# Side-chain swaps in a minibinder for a sugar-phosphate isomerase

The starting design is a 74-residue minibinder that lays its first strand alongside a strand of its target, an RpiB/LacA/LacB family sugar-phosphate isomerase from Myxococcota.

Target sequence: MHYLTSARAVCERVQGAADAVGVLCCGTGMGMSIAANKFRGIYAARCVSAEDAEMARIINNANVLCLAASAGLAVNAQIIDAFMRTPFEGRKIEQLEHLCDFELEARPAPLSDVRVPAVDDVLPKTA

Starting binder: GKQREVEVDDDEEAVEEAKDLFKKSGGSMALFIHQDEDGIWEVIVFNPEDVDDYRIFRFKTEEKARRFLKRLFQ

Backbone model:
Amino acid sequence: MHYLTSARAVCERVQGAADAVGVLCCGTGMGMSIAANKFRGIYAARCVSAEDAEMARIINNANVLCLAASAGLAVNAQIIDAFMRTPFEGRKIEQLEHLCDFELEARPAPLSDVRVPAVDDVLPKTA
Amino acid sequence: GKQREVEVDDDEEAVEEAKDLFKKSGGSMALFIHQDEDGIWEVIVFNPEDVDDYRIFRFKTEEKARRFLKRLFQ
């Protein structure tokens, strides 16, 4: 499964709804969190503990939870429970209002311009 | 794409159906939860292998919807 497609499906629905919450889970959760945060109005938090989830809600008003499947079922259940139970506190609302200021119109360098080592140089050998 | 609405009267059956989608993907998960215009809580669970194939699970209360989410990992 392409994690980008799943992230888009969830985030397009969450960004259009004031009280929607998304959950994305894949191997490490890293790619999904990067992809989710490209959507305007999405505050995605990759969490590996209940404390991560609580703080993401309390401080950052996160509306998409990204999980690492490798954390295991029991840990991820605790993380989801914490994320869904915990309200946004509003403590840093002034700072959060400025997050959209980071949405740059500048054009980042295309990945085709980035020097990429040969695949064998960056991947572990297998059989 | 496949889509299916499920009115949830049996929480165990709904959880099993949602887990079946995740088993097909090796444990990947993609879902969202919201309240619709009629006040019904919906959990939309995507087949991670085919996002046009999804299930909508409908609950009268937020508490039931949140319990469903927790049970997906139990």

Binder residues Met29, Leu31 and Ile33 form backbone hydrogen bonds with target Cys25, Val23 and Val21. On one side, the binder's Phe32, Phe46 and Val51 rest against the target helix bearing Ala9 and Arg13. On the other, the binder's second helix presents Arg66, Leu69, Lys70 and Phe73 to the target stretch from Leu73 to Arg85.

All structures and outcomes here come from computational predictions of the complex, not from measurements. Each new design is made from, and compared with, the working design, meaning the best so far. Residues belong to the binder unless marked as the target's.

## Gly27→Phe + Ala30→Tyr + Val51→Tyr

Problem: What happens when three small residues in the first strand and two loops become aromatic?

Solution: The modelled interface deteriorates. Tyr30 reaches target Ser6, Leu24 and Met32, where alanine made little contact, Tyr51 trades target Thr5 for Met1, and Phe27 gains nothing. Phe46 loses target Ala9, and Arg66 loses its hydrogen bond to the backbone of target Met84. The added bulk may disturb the fit.

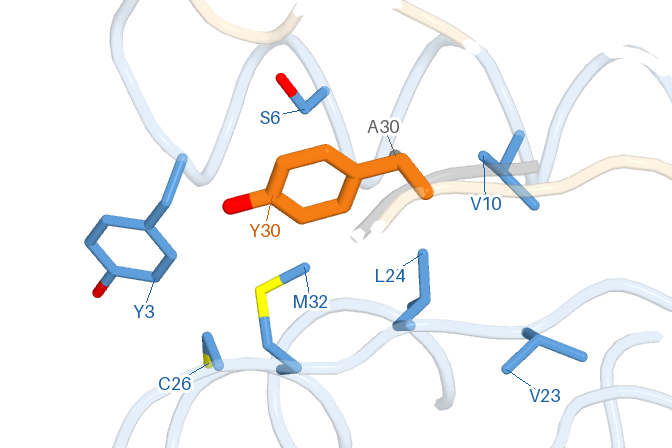
Ala30→Tyr near target Ser6, Leu24 and Met32, with the old side chain gray, the new one orange and target residues blue. The close-ups each come from a single predicted structure, whose polar contacts are dashed; some don't hold up in repeat predictions, and the text doesn't count them.

## Leu69→Met + Phe73→Lys

Problem: How does the second helix fare with these two flexible side chains?

Solution: The pair is predicted to be harmful. Met69 touches target Met84 just as leucine does, but Lys73 lacks the ring's contact with target Ile80. A charged group probably suits this largely nonpolar patch poorly, though neither swap is tested alone.

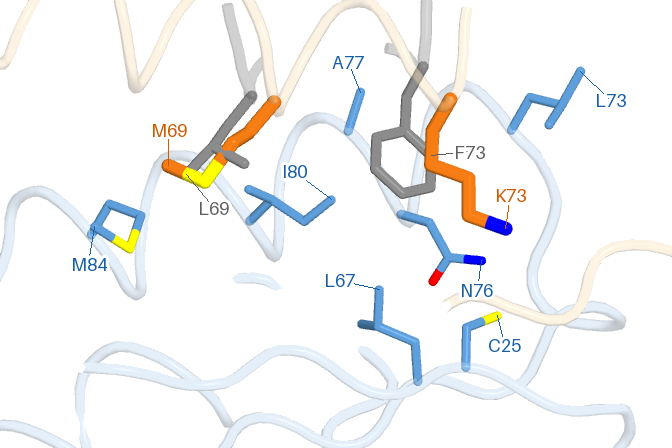
Leu69→Met and Phe73→Lys beside target Leu73, Ile80 and Met84.

## Arg66→Lys + Lys70→Ala

Problem: Does it matter if both of these basic helix residues are shortened?

Solution: The modelled interface holds steady. Lys66 keeps the hydrogen bond to the backbone of target Met84 but leaves target Arg85, and Ala70 no longer reaches target Asp81. Those lost contacts seem dispensable. The starting design stays in place.

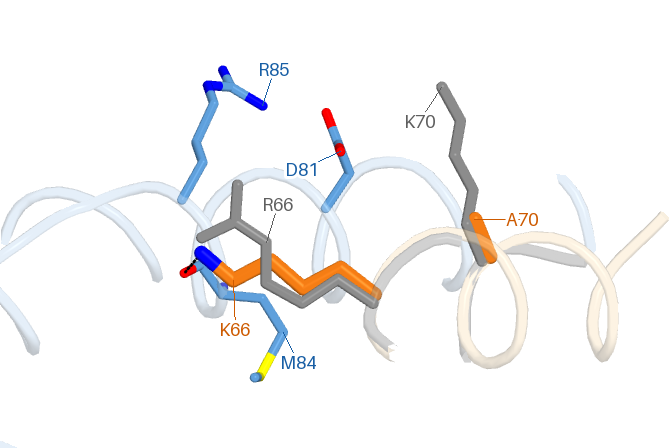
Arg66→Lys and Lys70→Ala facing target Asp81, Met84 and Arg85.

## Ser28→Thr + Ala30→Gly + Phe73→Asp

Problem: What follows from an acid in the second helix, with two small changes in and before the first strand?

Solution: These swaps make the modelled interface deteriorate. Thr28 picks up target Tyr3, and Gly30, like alanine, makes little contact. Asp73 gains target Ala74 but loses Asn76 and Ile80. Replacing a broad nonpolar ring with a short charged group is a likely cost, although glycine may also loosen the strand.

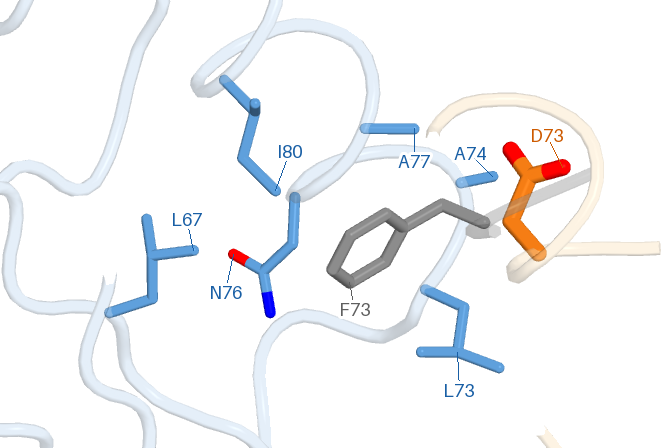
Phe73→Asp among target Leu73, Ala74, Ala77 and Ile80.

## Gly27→Val

Problem: What does a branched side chain do in the loop before the first strand?

Solution: It is predicted to be harmless, with no clear gain. Valine settles against target Ala69, which glycine only grazes, but this small contact apparently adds too little. The swap is not kept.

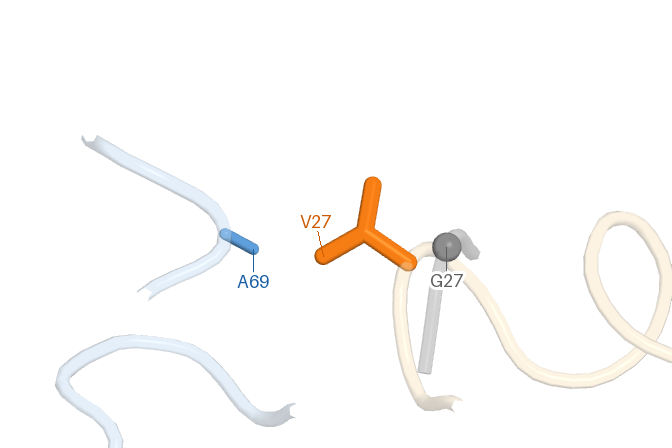
Gly27→Val next to target Ala69.

## Leu31→Ile

Problem: Does moving the branch point of this central strand residue change anything?

Solution: The modelled interface improves, and Ile31 enters the working design. The backbone hydrogen bond to target Val23 survives, while packing against that residue is lost. Elsewhere, Phe32 gains target Ala20 and Pro48 hydrogen-bonds to target Ser6, but Ile33 and Arg66 each lose an interaction with target Met84. These mixed contacts do not explain the gain; isoleucine's preference for strands may contribute.

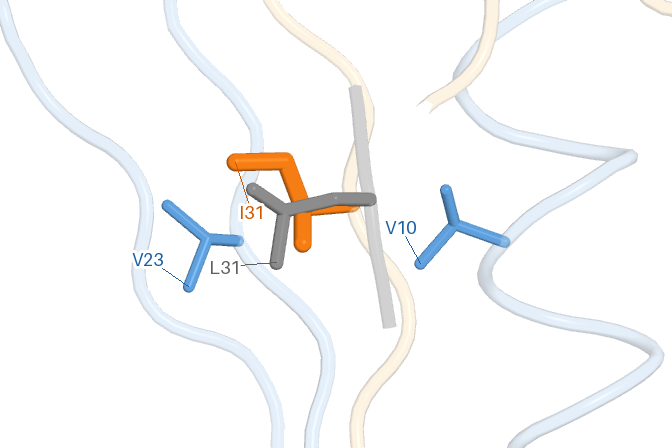
Leu31→Ile near target Val10 and Val23.

## Ile31→Leu + Glu37→Lys + Val51→Pro

Problem: How does restoring leucine fare alongside two loop swaps?

Solution: The combination is predicted to be harmful. Leu31 regains its packing on target Val23, residue 37 has no lasting target contact in either form, and Pro51 touches target Thr5 and Ala9 as valine does. The result fits a preference for Ile31, though the loop swaps could share responsibility.

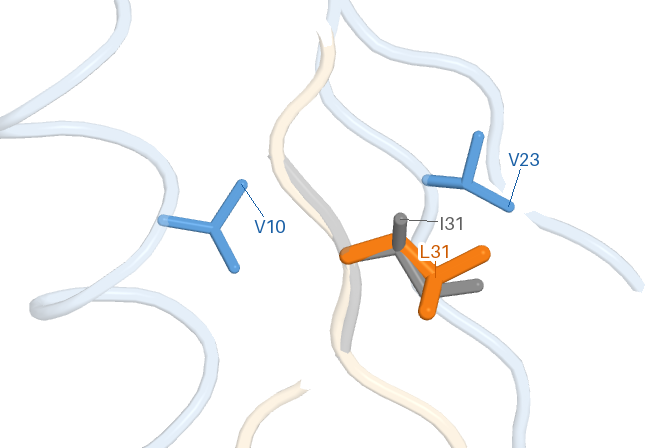
Ile31→Leu near target Val10 and Val23.

## Glu49→Lys

Problem: What is the effect of reversing this loop residue's charge?

Solution: The reversal is predicted to be harmless. Glutamate's hydrogen bond to the backbone of target Met1 gives way to lysine resting on target His2. Neither seems decisive, and the working design keeps Glu49.

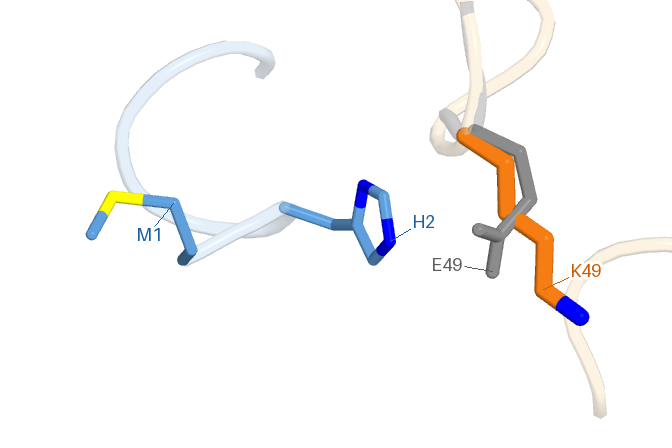
Glu49→Lys by target Met1 and His2.

## Ala30→Gln + Phe46→Asp + Phe73→Trp

Problem: What comes of two polar swaps in the strands and a larger ring in the helix?

Solution: The modelled interface deteriorates sharply, and the binder can no longer be placed reliably. Before the swaps, Phe46 covers target Ala9, Val10 and Arg13, while Phe73 lies against target Leu67, Leu73 and Ile80, among others. Disturbing both aromatic anchors may be too much, but the new contacts are unknown and Gln30 could also matter.

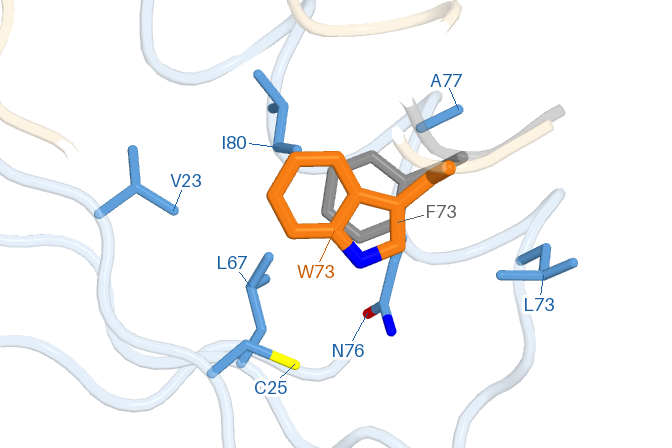
Phe73→Trp with target Leu67, Leu73, Ala77 and Ile80.

## Asp9→Glu + Ser28→Glu + Met29→Lys

Problem: How does the design respond to new charges where the first strand begins, plus a longer acid at position 9?

Solution: The modelled interface is essentially unchanged, so none of these swaps is kept. Glu28 makes firmer contact with target Cys26 than serine does, and residue 9 still lacks a stable target contact. Lys29 preserves methionine's backbone hydrogen bond and packing with target Cys25, plausibly because both have long, unbranched side chains.

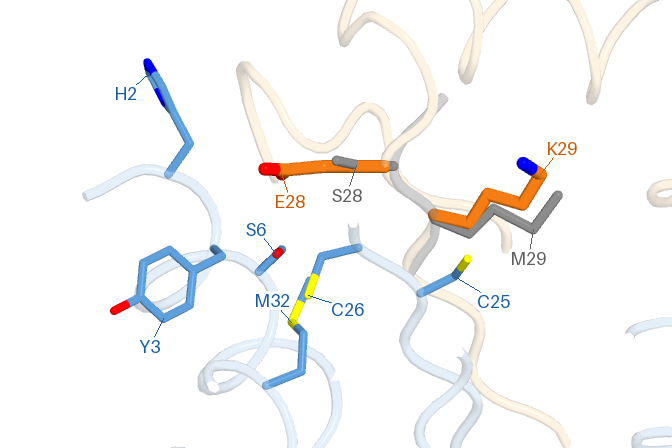
Ser28→Glu and Met29→Lys near target Cys25 and Cys26.

## Gly27→Val + Ser28→Ile + Met29→Lys

Problem: What if Lys29 follows two branched, nonpolar loop residues?

Solution: The trio is predicted to be helpful, and all three join the working design. Val27 meets target Cys26 and Ala69, and Ile28 reaches target Met1 and Tyr3, replacing the faint contacts of glycine and serine. Lys29 keeps the pairing with target Cys25, and Ala30 now touches target Ser6. Wider nonpolar coverage probably helps. Val27 and Lys29 have each appeared in neutral designs, which points toward Ile28 without isolating it.

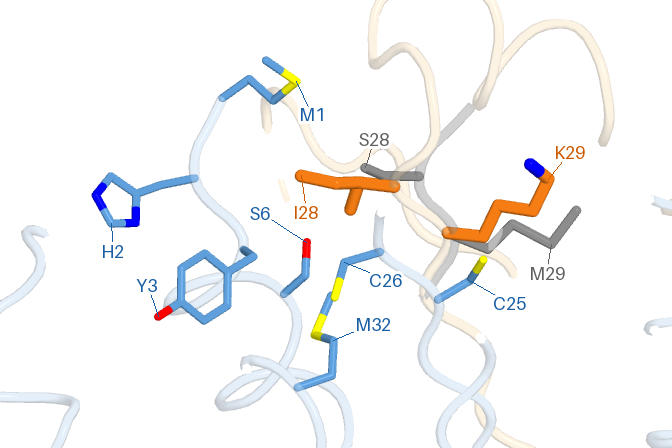
Ser28→Ile and Met29→Lys near target Met1, Tyr3 and Cys25.

## Lys29→Tyr + Phe32→Ile + Leu69→Phe

Problem: What happens when one ring leaves the first strand, another enters it, and the helix gains one too?

Solution: This set is predicted to be very harmful. Tyr29 keeps the contacts with target Cys25. Ile32 trades target Ala20 for Val10, Phe69 trades target Met84 for Val23, and Phe73 loses target Leu67. Packing shifts on both sides of the strand, so the cause cannot be pinned on one swap.

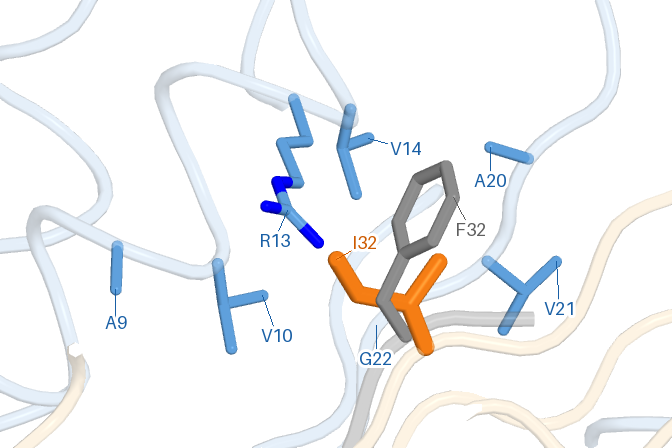
Phe32→Ile beside target Val10, Arg13, Val14 and Ala20.

## His34→Arg

Problem: Does a longer, basic residue make a difference toward the end of the first strand?

Solution: The modelled interface neither improves nor deteriorates appreciably. Arginine rests on target Ala20 as histidine does, without finding a new partner. His34 stays.

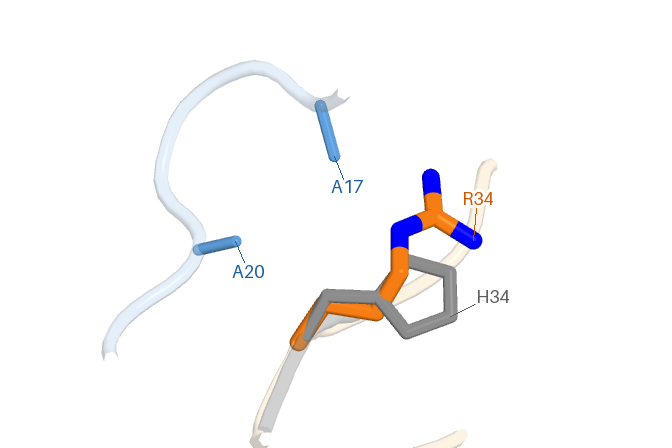
His34→Arg near target Ala17 and Ala20.

## Pro48→Asn + Leu69→Gln

Problem: How do two amide side chains fare, one in a loop and one in the second helix?

Solution: Together they make the modelled interface deteriorate badly. Asn48 touches target His2 and hydrogen-bonds to target Ser6, where proline makes only light contact. However, Gln69 loses target Ile80, Ala30 leaves target Ser6, and Arg66 stops packing on target Asp81. An amide in leucine's nonpolar surroundings may be costly, as may losing proline's rigidity.

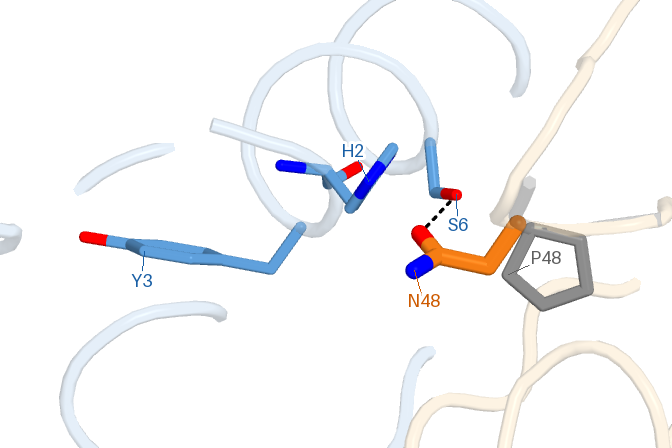
Pro48→Asn near target His2, Tyr3 and Ser6.

## Ala30→Pro + Ile33→Val + Glu62→Leu

Problem: What results from a proline and a valine in the first strand, with a leucine in the helix?

Solution: Overall, the swaps are predicted to be harmless, and the working design stands. Pro30 keeps target Ser6, Val33 keeps target Val21 and adds Met84, and Leu62, like glutamate, only brushes target Met84. Lys29 loses its hydrogen bond and packing with target Cys25, perhaps because the neighbouring proline distorts the strand. Gains and losses may cancel.

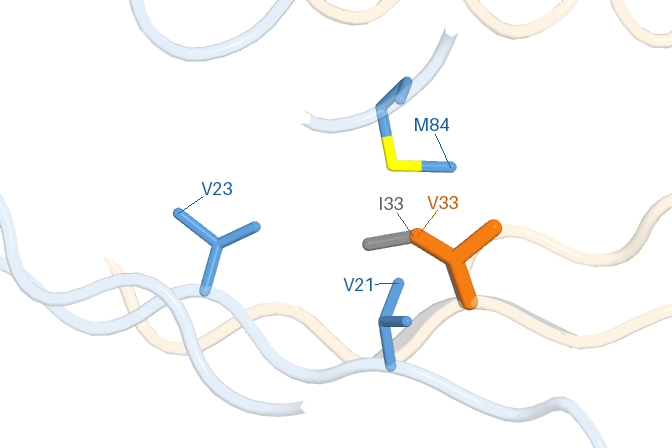
Ile33→Val near target Val21, Val23 and Met84.

## Ile33→Val + Lys70→Met

Problem: What if Val33 comes with an uncharged residue at helix position 70?

Solution: The modelled interface improves, and both swaps pass into the working design. Val33 retains isoleucine's hydrogen bond and packing with target Val21. Met70 gives up lysine's salt bridge to target Asp81 but lies across target Ala77, Ile80 and Asp81. Phe73 gains target Cys25, while Leu69 loses target Met84. Broader nonpolar packing plausibly outweighs the ion pair, although Val33 may contribute.

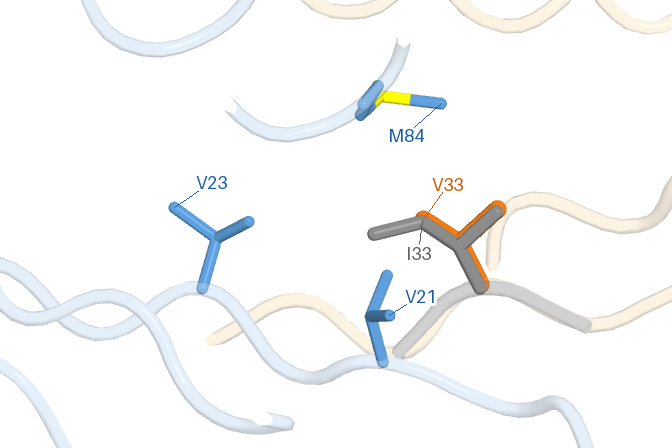
Ile33→Val with target Val21, Val23 and Met84.

## Leu69→Phe

Problem: What does a ring at this helix position do on its own?

Solution: It is predicted to be strongly harmful. Phenylalanine adds target Val23 and Met84 to leucine's contact with target Ile80, but Met70 loses its own hold on that residue. The rigid ring probably crowds the helix packing, and it could also account for the decline in the earlier design containing Phe69. More contacts need not mean a better fit.

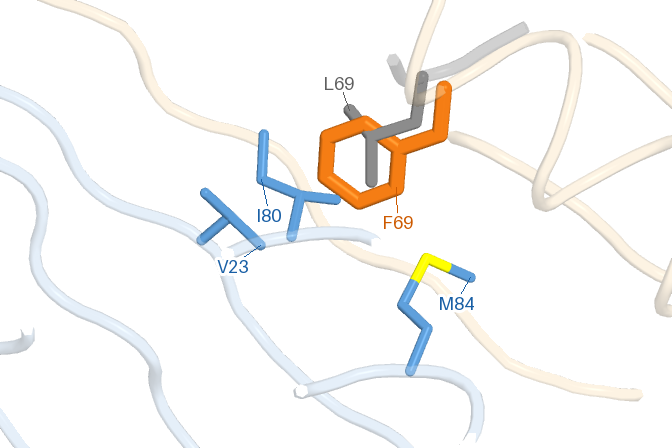
Leu69→Phe among target Val23, Ile80 and Met84.

## Phe32→Asn + Arg66→His + Phe73→Tyr

Problem: How does the design take more polar replacements for two phenylalanines, together with histidine for arginine?

Solution: A large deterioration appears in the modelled interface. Asn32 hydrogen-bonds to the backbone of target Val10 and Val21 but loses target Val14 and Ala20. His66 replaces a salt bridge to target Asp81 with a hydrogen bond, and Tyr73 gains target Asn76 but loses Cys25 and Leu67. The new polar bonds apparently cannot repay the lost packing and ion pair.

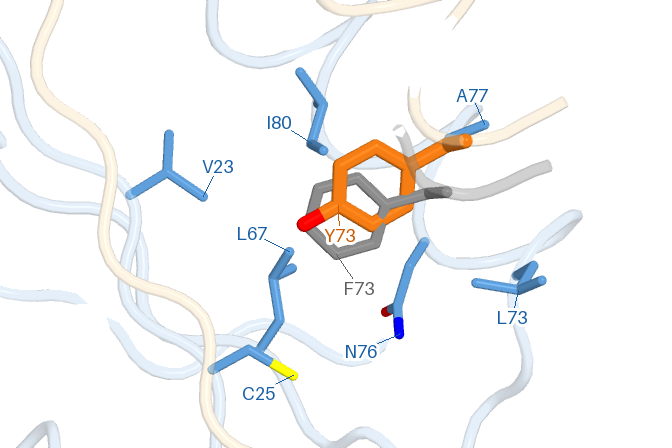
Phe73→Tyr near target Cys25, Leu67, Leu73 and Ile80.

## What this target wants from a binder

The best design overall carries Gly27→Val + Ser28→Ile + Met29→Lys + Leu31→Ile + Ile33→Val + Lys70→Met. Its modelled interface is confidently predicted and greatly improved over the start.

Final binder: GKQREVEVDDDEEAVEEAKDLFKKSGVIKAIFVHQDEDGIWEVIVFNPEDVDDYRIFRFKTEEKARRFLMRLFQ

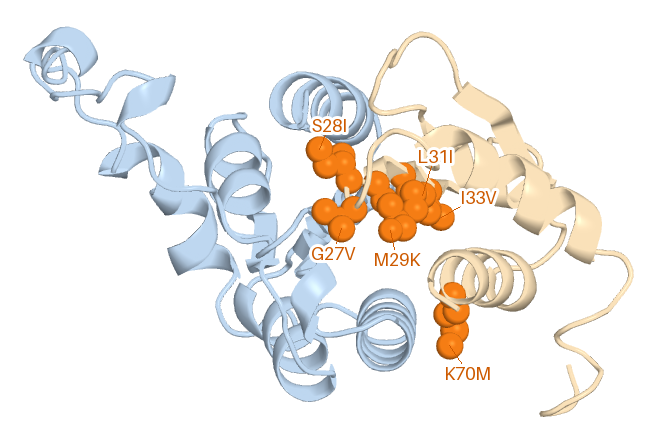
The whole final complex, with the target pale blue, the binder pale orange and side chains that differ from the start as orange spheres.

The predictions favor a strand whose backbone at positions 29, 31 and 33 pairs with target Cys25, Val23 and Val21. Isoleucine is preferred to leucine at 31, methionine or lysine serves at 29, and valine fits at 33. Just before the strand, branched nonpolar residues at 27 and 28 cover target Cys26, Ala69 and Tyr3.

On the flanks, the predictions favor nonpolar packing: Phe32 and Phe46 around target Arg13, and Leu69, Met70 and Phe73 around target Ile80. Arg66 supplies a salt bridge to target Asp81, though lysine is tolerated there in one design. Positions 34 and 49 also accept a basic residue.

The clearest thing to avoid is phenylalanine at 69. Every design that replaces Phe32, Phe46 or Phe73 also fares worse, though always with other swaps present. The predictions therefore favor keeping those rings and avoiding charged or polar substitutes in the nonpolar patches, even when they offer new hydrogen bonds.